A minibinder against a Stenotrophomonas DUF2489 domain-containing protein

A leucine on a loop, just past the end of a helix, marked one side of the site studied here, on a DUF2489 domain-containing protein from Stenotrophomonas. That helix presented an arginine and several aliphatic side chains, while a second helix carried histidine, arginine, valines and glutamate. Against this surface, a 65-residue helical minibinder was altered by one or two swaps at a time, each applied to the best version so far, called the working design. All structures and interface effects described here were predicted by computation, not measured.

Target sequence: MAEHERQKRYVSPARREALRICAGMLVRLVDVVEGCHRLTLLRRAAGVDEWDRDFAVFAEMSEEFDRLGAWEGRRYWSEEELAKAVPDGREIAARARAMTERGCHSVVRRVVAEAEG

Starting binder sequence: DVRELFAGLTAAQVDEVAEVIDEQKRRRIRRTGSRELAREYREFQREAREIYREQAREEARERRR

Predicted structure:
Amino acid sequence: MAEHERQKRYVSPARREALRICAGMLVRLVDVVEGCHRLTLLRRAAGVDEWDRDFAVFAEMSEEFDRLGAWEGRRYWSEEELAKAVPDGREIAARARAMTERGCHSVVRRVVAEAEG
Amino acid sequence: DVRELFAGLTAAQVDEVAEVIDEQKRRRIRRTGSRELAREYREFQREAREIYREQAREEARERRR
């Protein structure tokens, strides 16, 4: 009983941030490029298993965005930057939003359920 | 889309998620001054409040059983 509550407390701030990012992505308040990078960095602190399917998708998209900028040695942090620098950048971002949508819903639902206990 | 965001959530959870989104929208509107974002914010608030009330009523019915 105490171990369960202690575990939730140790990961709650990072999981709340993940909720904030994912919910924001679903309503287009958080850019998909920025969101995927931030969720990838947050994965360890959020206490998610490294085999977590939702966070694995965020990481895959983060890596793909990095590959698109690799020959110039830059990281894109927004759909706007991607659209300006990469042919079909808007279409690439739209596909990434579609591929991450299920994971965003899953994270939101998991975090709010855990908050209640 | 908004309904899908809140699908399967309790009234309390709807309120929590809506507040997270409201905070982000308010910040963006303040920074940009965008009338379109302000309009979208008001529409989001109406829909979220409607979903909240639907869930609260359902939960009240379940408590009477």

The first design carried Q24L, in the binder's second helix, and was predicted to be tolerated. Gln24 had rested against target Arg20 and formed a hydrogen bond to its backbone. Leucine kept the packing but had no polar group to keep the bond, which suggested that the bond contributed little on balance. With nothing gained, the starting sequence remained the working design.

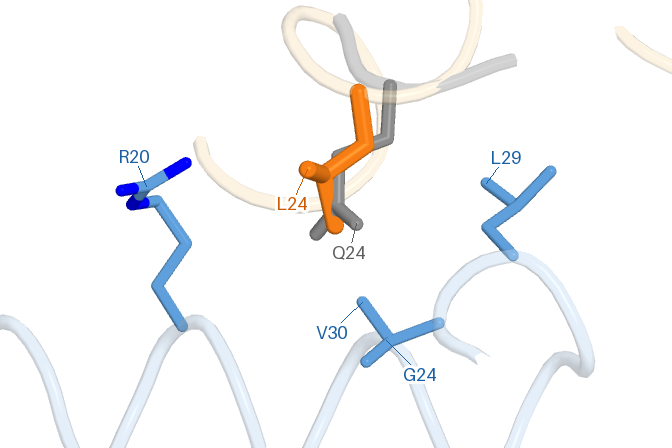
Q24L beside target Arg20, Gly24, Leu29 and Val30, with the old side chain in gray, the new one in orange and target residues in blue. In every panel, a dashed line is a polar contact in that particular model; the text goes by what most predictions agree on, which may be fewer bonds.

For L9F+V20I, the predicted effect was strongly negative. Binder Leu9, in the loop after the first helix, had only grazed target Arg109 and Val112, while binder Val20, in the second helix, lay against target Arg20. Both swaps added hydrophobic bulk, and the binder could no longer be placed reliably on the target. This result alone could not show which was responsible.

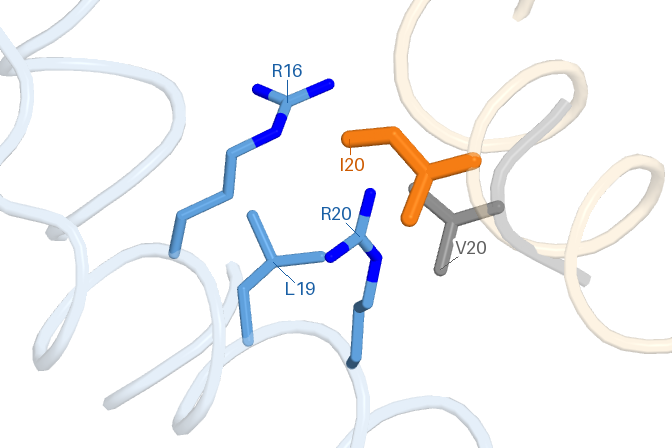
The V20I swap, with target Arg16, Leu19 and Arg20.

R28F, farther along the second helix, was computed to be unfavorable. Binder Arg28 had donated a hydrogen bond to the backbone of Leu29, the target's loop leucine. Phenylalanine packed against that leucine instead, an exchange of polar for nonpolar contact that was not kept.

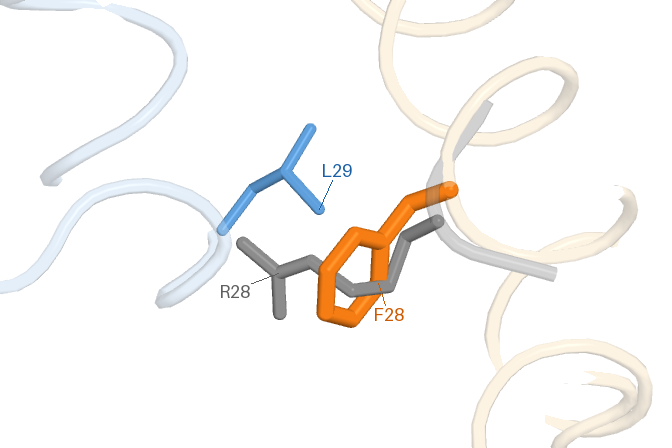
R28F next to target Leu29.

With R28I at the same position, predicted affinity hardly moved, and the working design kept its arginine. Isoleucine also gave up the hydrogen bond and merely brushed target Leu29. Loss of the bond was therefore unlikely to be the whole explanation for the phenylalanine result; the large, rigid ring may have carried a cost of its own.

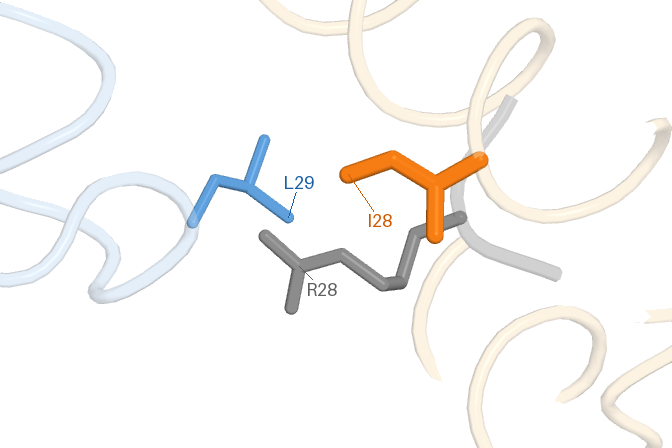
R28I next to target Leu29.

Q24E had an essentially neutral predicted effect and was not carried forward. Glutamate lost the hydrogen bond to the backbone of target Arg20 but lay against both Arg20 and Leu29. Elsewhere, binder Glu23 formed a salt bridge with target Arg16, and binder Leu5 and Val20 reached target Ala23 and Leu19, respectively, while binder Ile21 parted from target Val27. These gains and losses apparently canceled out.

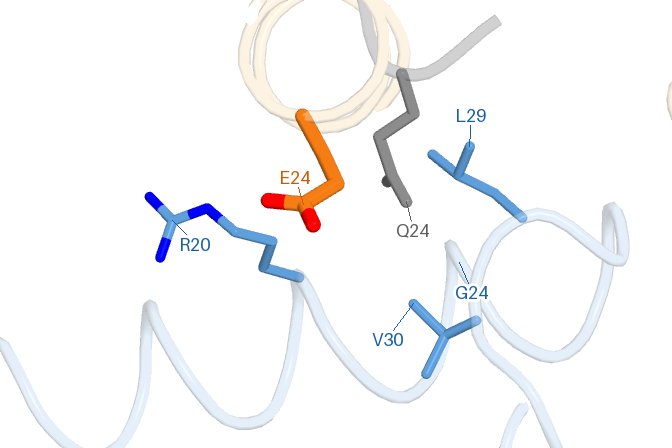
Q24E among target Arg20, Gly24, Leu29 and Val30.

The pair T10K+Q24Y was predicted to be severely damaging. Thr10, in the binder's loop, had been hydrogen-bonded to target Glu116, and binder Gln24 to the backbone of target Arg20. A lysine might in principle pair with that glutamate, but no trustworthy arrangement of the complex emerged. Either removing the short threonine or introducing the bulky tyrosine could have been the cause.

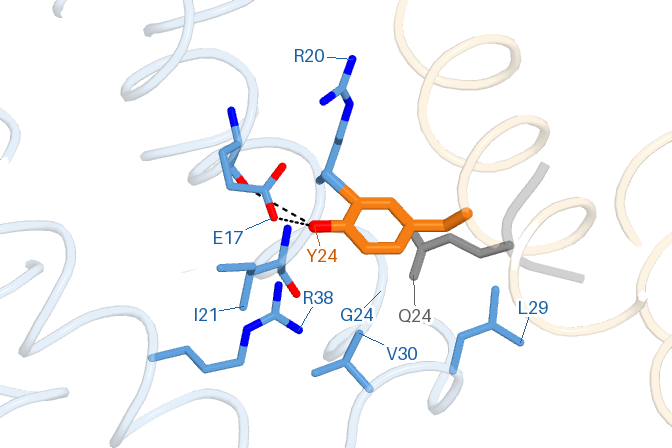
The Q24Y swap, with target Glu17, Arg20, Ile21, Gly24, Leu29, Val30 and Arg38.

In the first helix, E4I+L5Y made predicted affinity fall steeply. Binder Glu4 had packed against target His105 while sitting near the like charge of target Glu101, and binder Leu5 had met target Leu26. Removing the acid might have relieved a repulsion, but any such benefit was hidden, because the model no longer settled on a clear binding position. The two swaps could not be judged separately here.

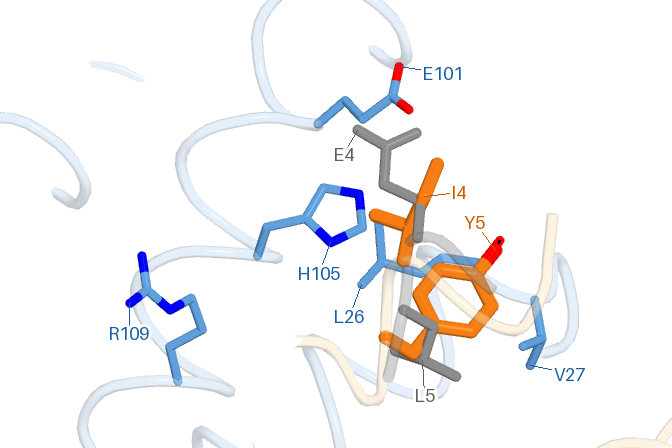
E4I+L5Y, with target Leu26, Val27, Glu101, His105 and Arg109.

I21H, in the second helix, was computed to be highly unfavorable. Binder Ile21 had nestled against target Ala23 and Val27, and with histidine in its place the docking became uncertain. Those target side chains offer no partner for a polar imidazole ring, so a mismatch of polarity, shape or both was a reasonable inference.

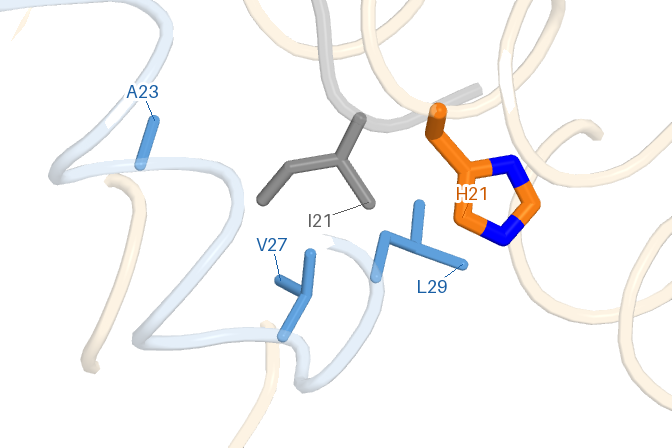
I21H facing target Ala23, Val27 and Leu29.

One helical turn along, K25F was predicted to be advantageous. Binder Lys25 had leaned on target Leu29, and Phe25 kept the same partner. The gain probably lay in the quality of that contact, since a phenyl ring offers a leucine a broad nonpolar face without the flexibility or charge of lysine. This became the working design.

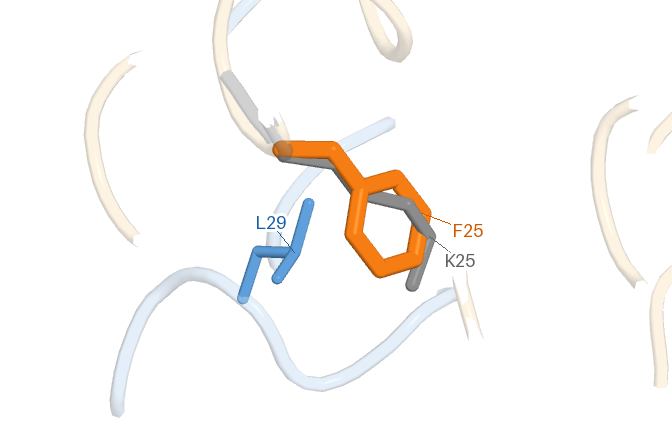
K25F alongside target Leu29.

On the new background, L9F alone left predicted affinity about level and was not retained. Where binder Leu9 had skimmed target Arg109 and Val112, phenylalanine settled against Val108 and Arg109, and binder Val20 gained contact with target Leu19. In exchange, binder Leu5 left target Leu26, and the backbone of binder Ala7 lost its hydrogen bond to target Arg109. This tolerance pointed to V20I, or the combination, as the likelier trouble in L9F+V20I, although the backgrounds differed.

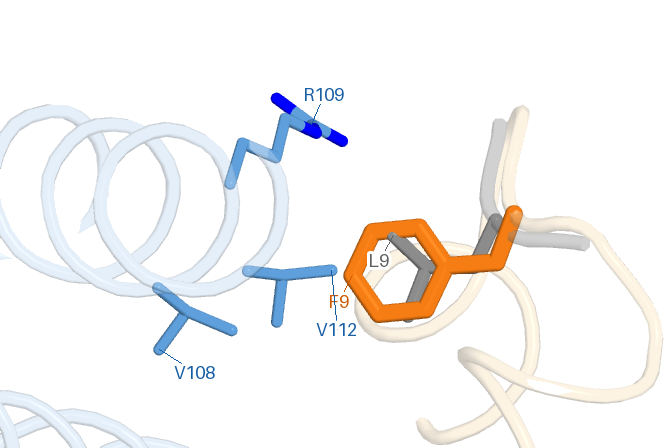
L9F with target Val108, Arg109 and Val112.

I21W had a large negative predicted effect. Like isoleucine, tryptophan touched target Ala23 and Val27, and it added a hydrogen bond to the Ala23 backbone. Binder Arg28 gained packing against target Leu29, while binder Glu4 lost its contact with target His105. These changes did not readily explain so large a loss; the bulky indole may have disturbed the seating of the binder.

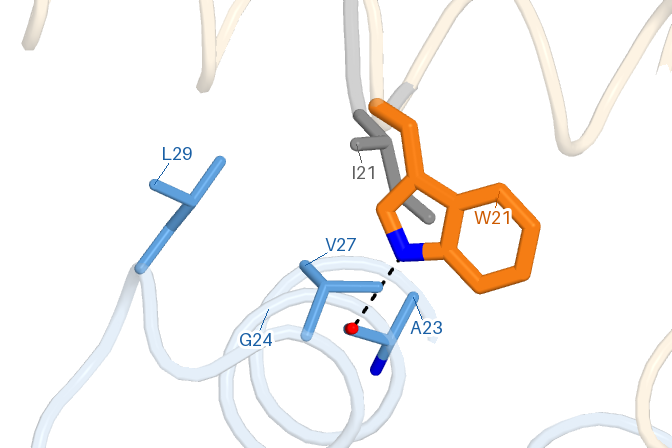
I21W facing target Ala23, Gly24, Val27 and Leu29.

When L5F was introduced, predicted affinity fell sharply. Binder Leu5 had contacted target Leu26, whereas phenylalanine spread across Ala23, Leu26 and His105, and binder Glu4 again parted from that histidine. Touching more of the target did not mean fitting it better, perhaps because a flat ring sat less comfortably here than a branched aliphatic chain.

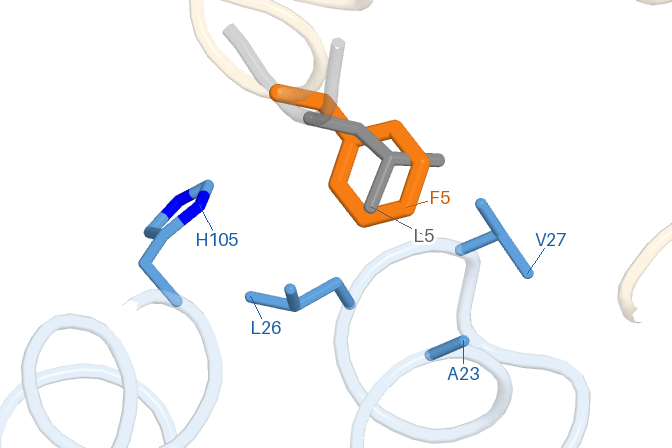
L5F among target Ala23, Leu26, Val27 and His105.

The design with V20L+I21F was computed to be very unfavorable. Binder Val20 had lain against target Arg20, and binder Ile21 against target Ala23 and Val27; with both enlarged, no dependable model of the complex was obtained. The result agreed with those for other rings at binder position 21, though V20L could have contributed.

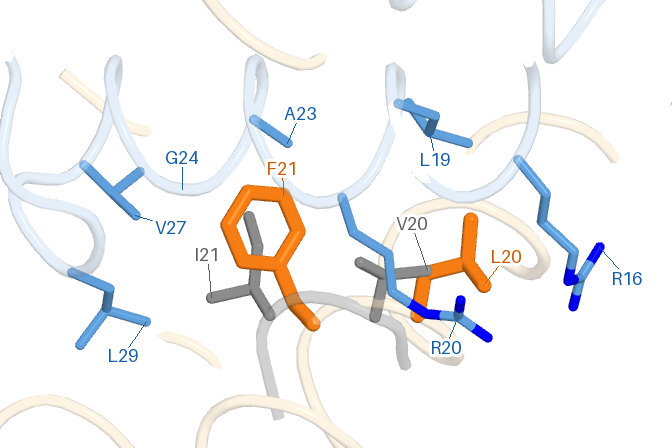
V20L+I21F, with target Arg16, Leu19, Arg20, Ala23, Gly24, Val27 and Leu29.

L5Y by itself was predicted to be heavily damaging. Tyrosine preserved the leucine's contact with target Leu26, formed a hydrogen bond to that residue's backbone and also reached target Val27. The contacts alone gave no reason for the decline, but together with L5F they suggested that aromatic bulk suited this position poorly. The tyrosine might thus have been enough to account for the earlier E4I+L5Y result.

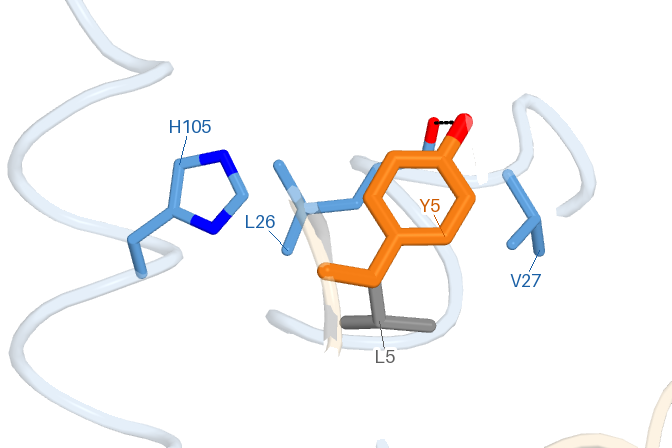
L5Y beside target Leu26, Val27 and His105.

With Q24L+E40R, predicted affinity rose. Binder Leu24 gave up the glutamine's hydrogen bond to the backbone of target Arg20 and made only glancing contact with target Arg20, Gly24 and Leu29. In the binder's third helix, Glu40 had lacked a consistent partner on the target, whereas Arg40 formed a hydrogen bond to the backbone of target Val27. Arginine has the reach and the donor groups to engage a backbone carbonyl near the end of a helix. Since Q24L had been neutral on the starting sequence, E40R was the likelier source of the gain, though it was never tried alone. Both swaps entered the working design.

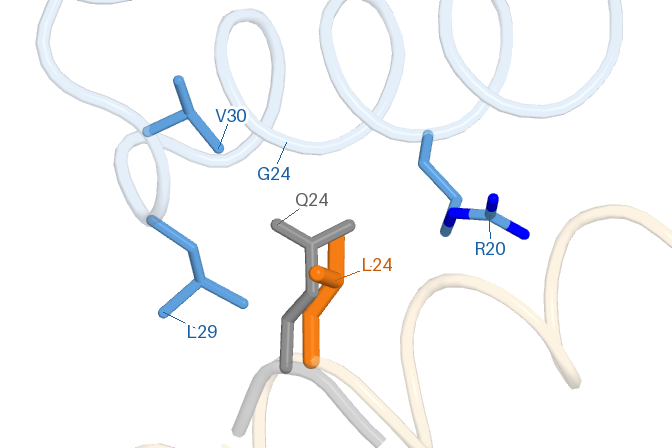
The Q24L swap, with target Arg20, Gly24, Leu29 and Val30.

L37N, also in the third helix, was predicted to be tolerated but offered no advantage and was left out. Binder Leu37 had been only marginally in contact with target Leu29, and asparagine made no lasting contact at all. The position seemed peripheral enough to accept a polar side chain.

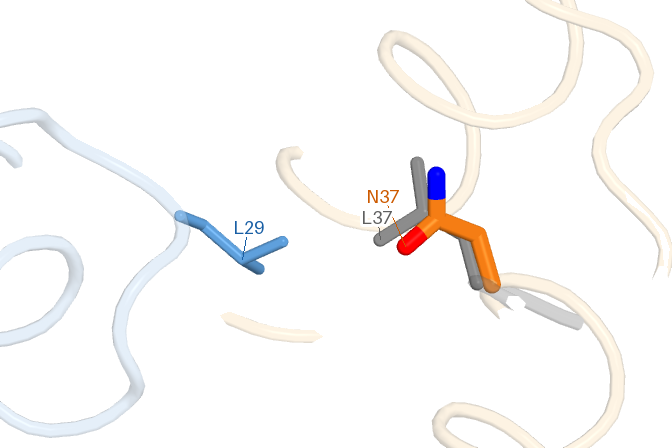
L37N near target Leu29.

The best design overall was therefore Q24L+K25F+E40R. It was computed to be far more favorable than the starting binder, and its interface was predicted with confidence.

Final binder sequence: DVRELFAGLTAAQVDEVAEVIDELFRRRIRRTGSRELARRYREFQREAREIYREQAREEARERRR

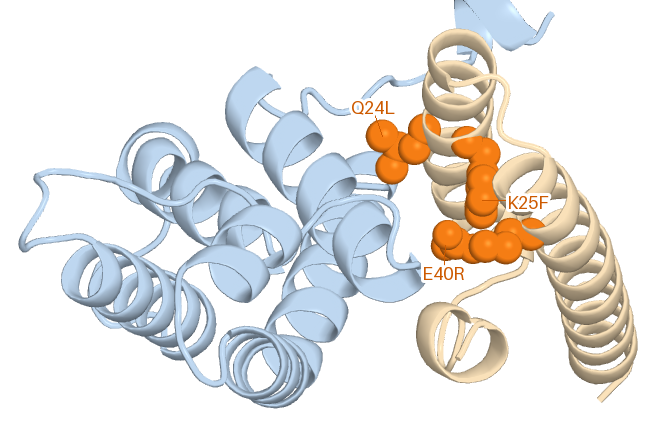
The whole final complex, with the target in pale blue, the binder in pale orange and the side chains changed by Q24L+K25F+E40R as orange spheres.

Taken together, the predictions favored a binder that met the target's helices with compact aliphatic side chains: Leu5 on target Leu26, Val17 on target Val108, Val20 on target Arg20, and Ile21 on target Ala23 and Val27. Polar contacts accompanied these in the final model, with binder Gln13 hydrogen-bonded to target Glu116 and the backbones of binder Glu4 and Ala7 to target Arg109, although their individual worth, like that of Val17, was not isolated. Around the target's loop, the favored arrangement was an aromatic face at binder position 25 against target Leu29 and, probably, a long hydrogen-bond donor at position 40 reaching the backbone of target Val27.

Other binder positions left some freedom: 24 accepted glutamine, leucine or glutamate, 28 arginine or isoleucine, 9 leucine or phenylalanine, and 37 leucine or asparagine. The predictions argued against phenylalanine at 28 and, less certainly, against enlarging Val20 or combining Lys10 with Tyr24. Most clearly, they disfavored rings at binder positions 5 and 21, even when those rings added packing or a hydrogen bond.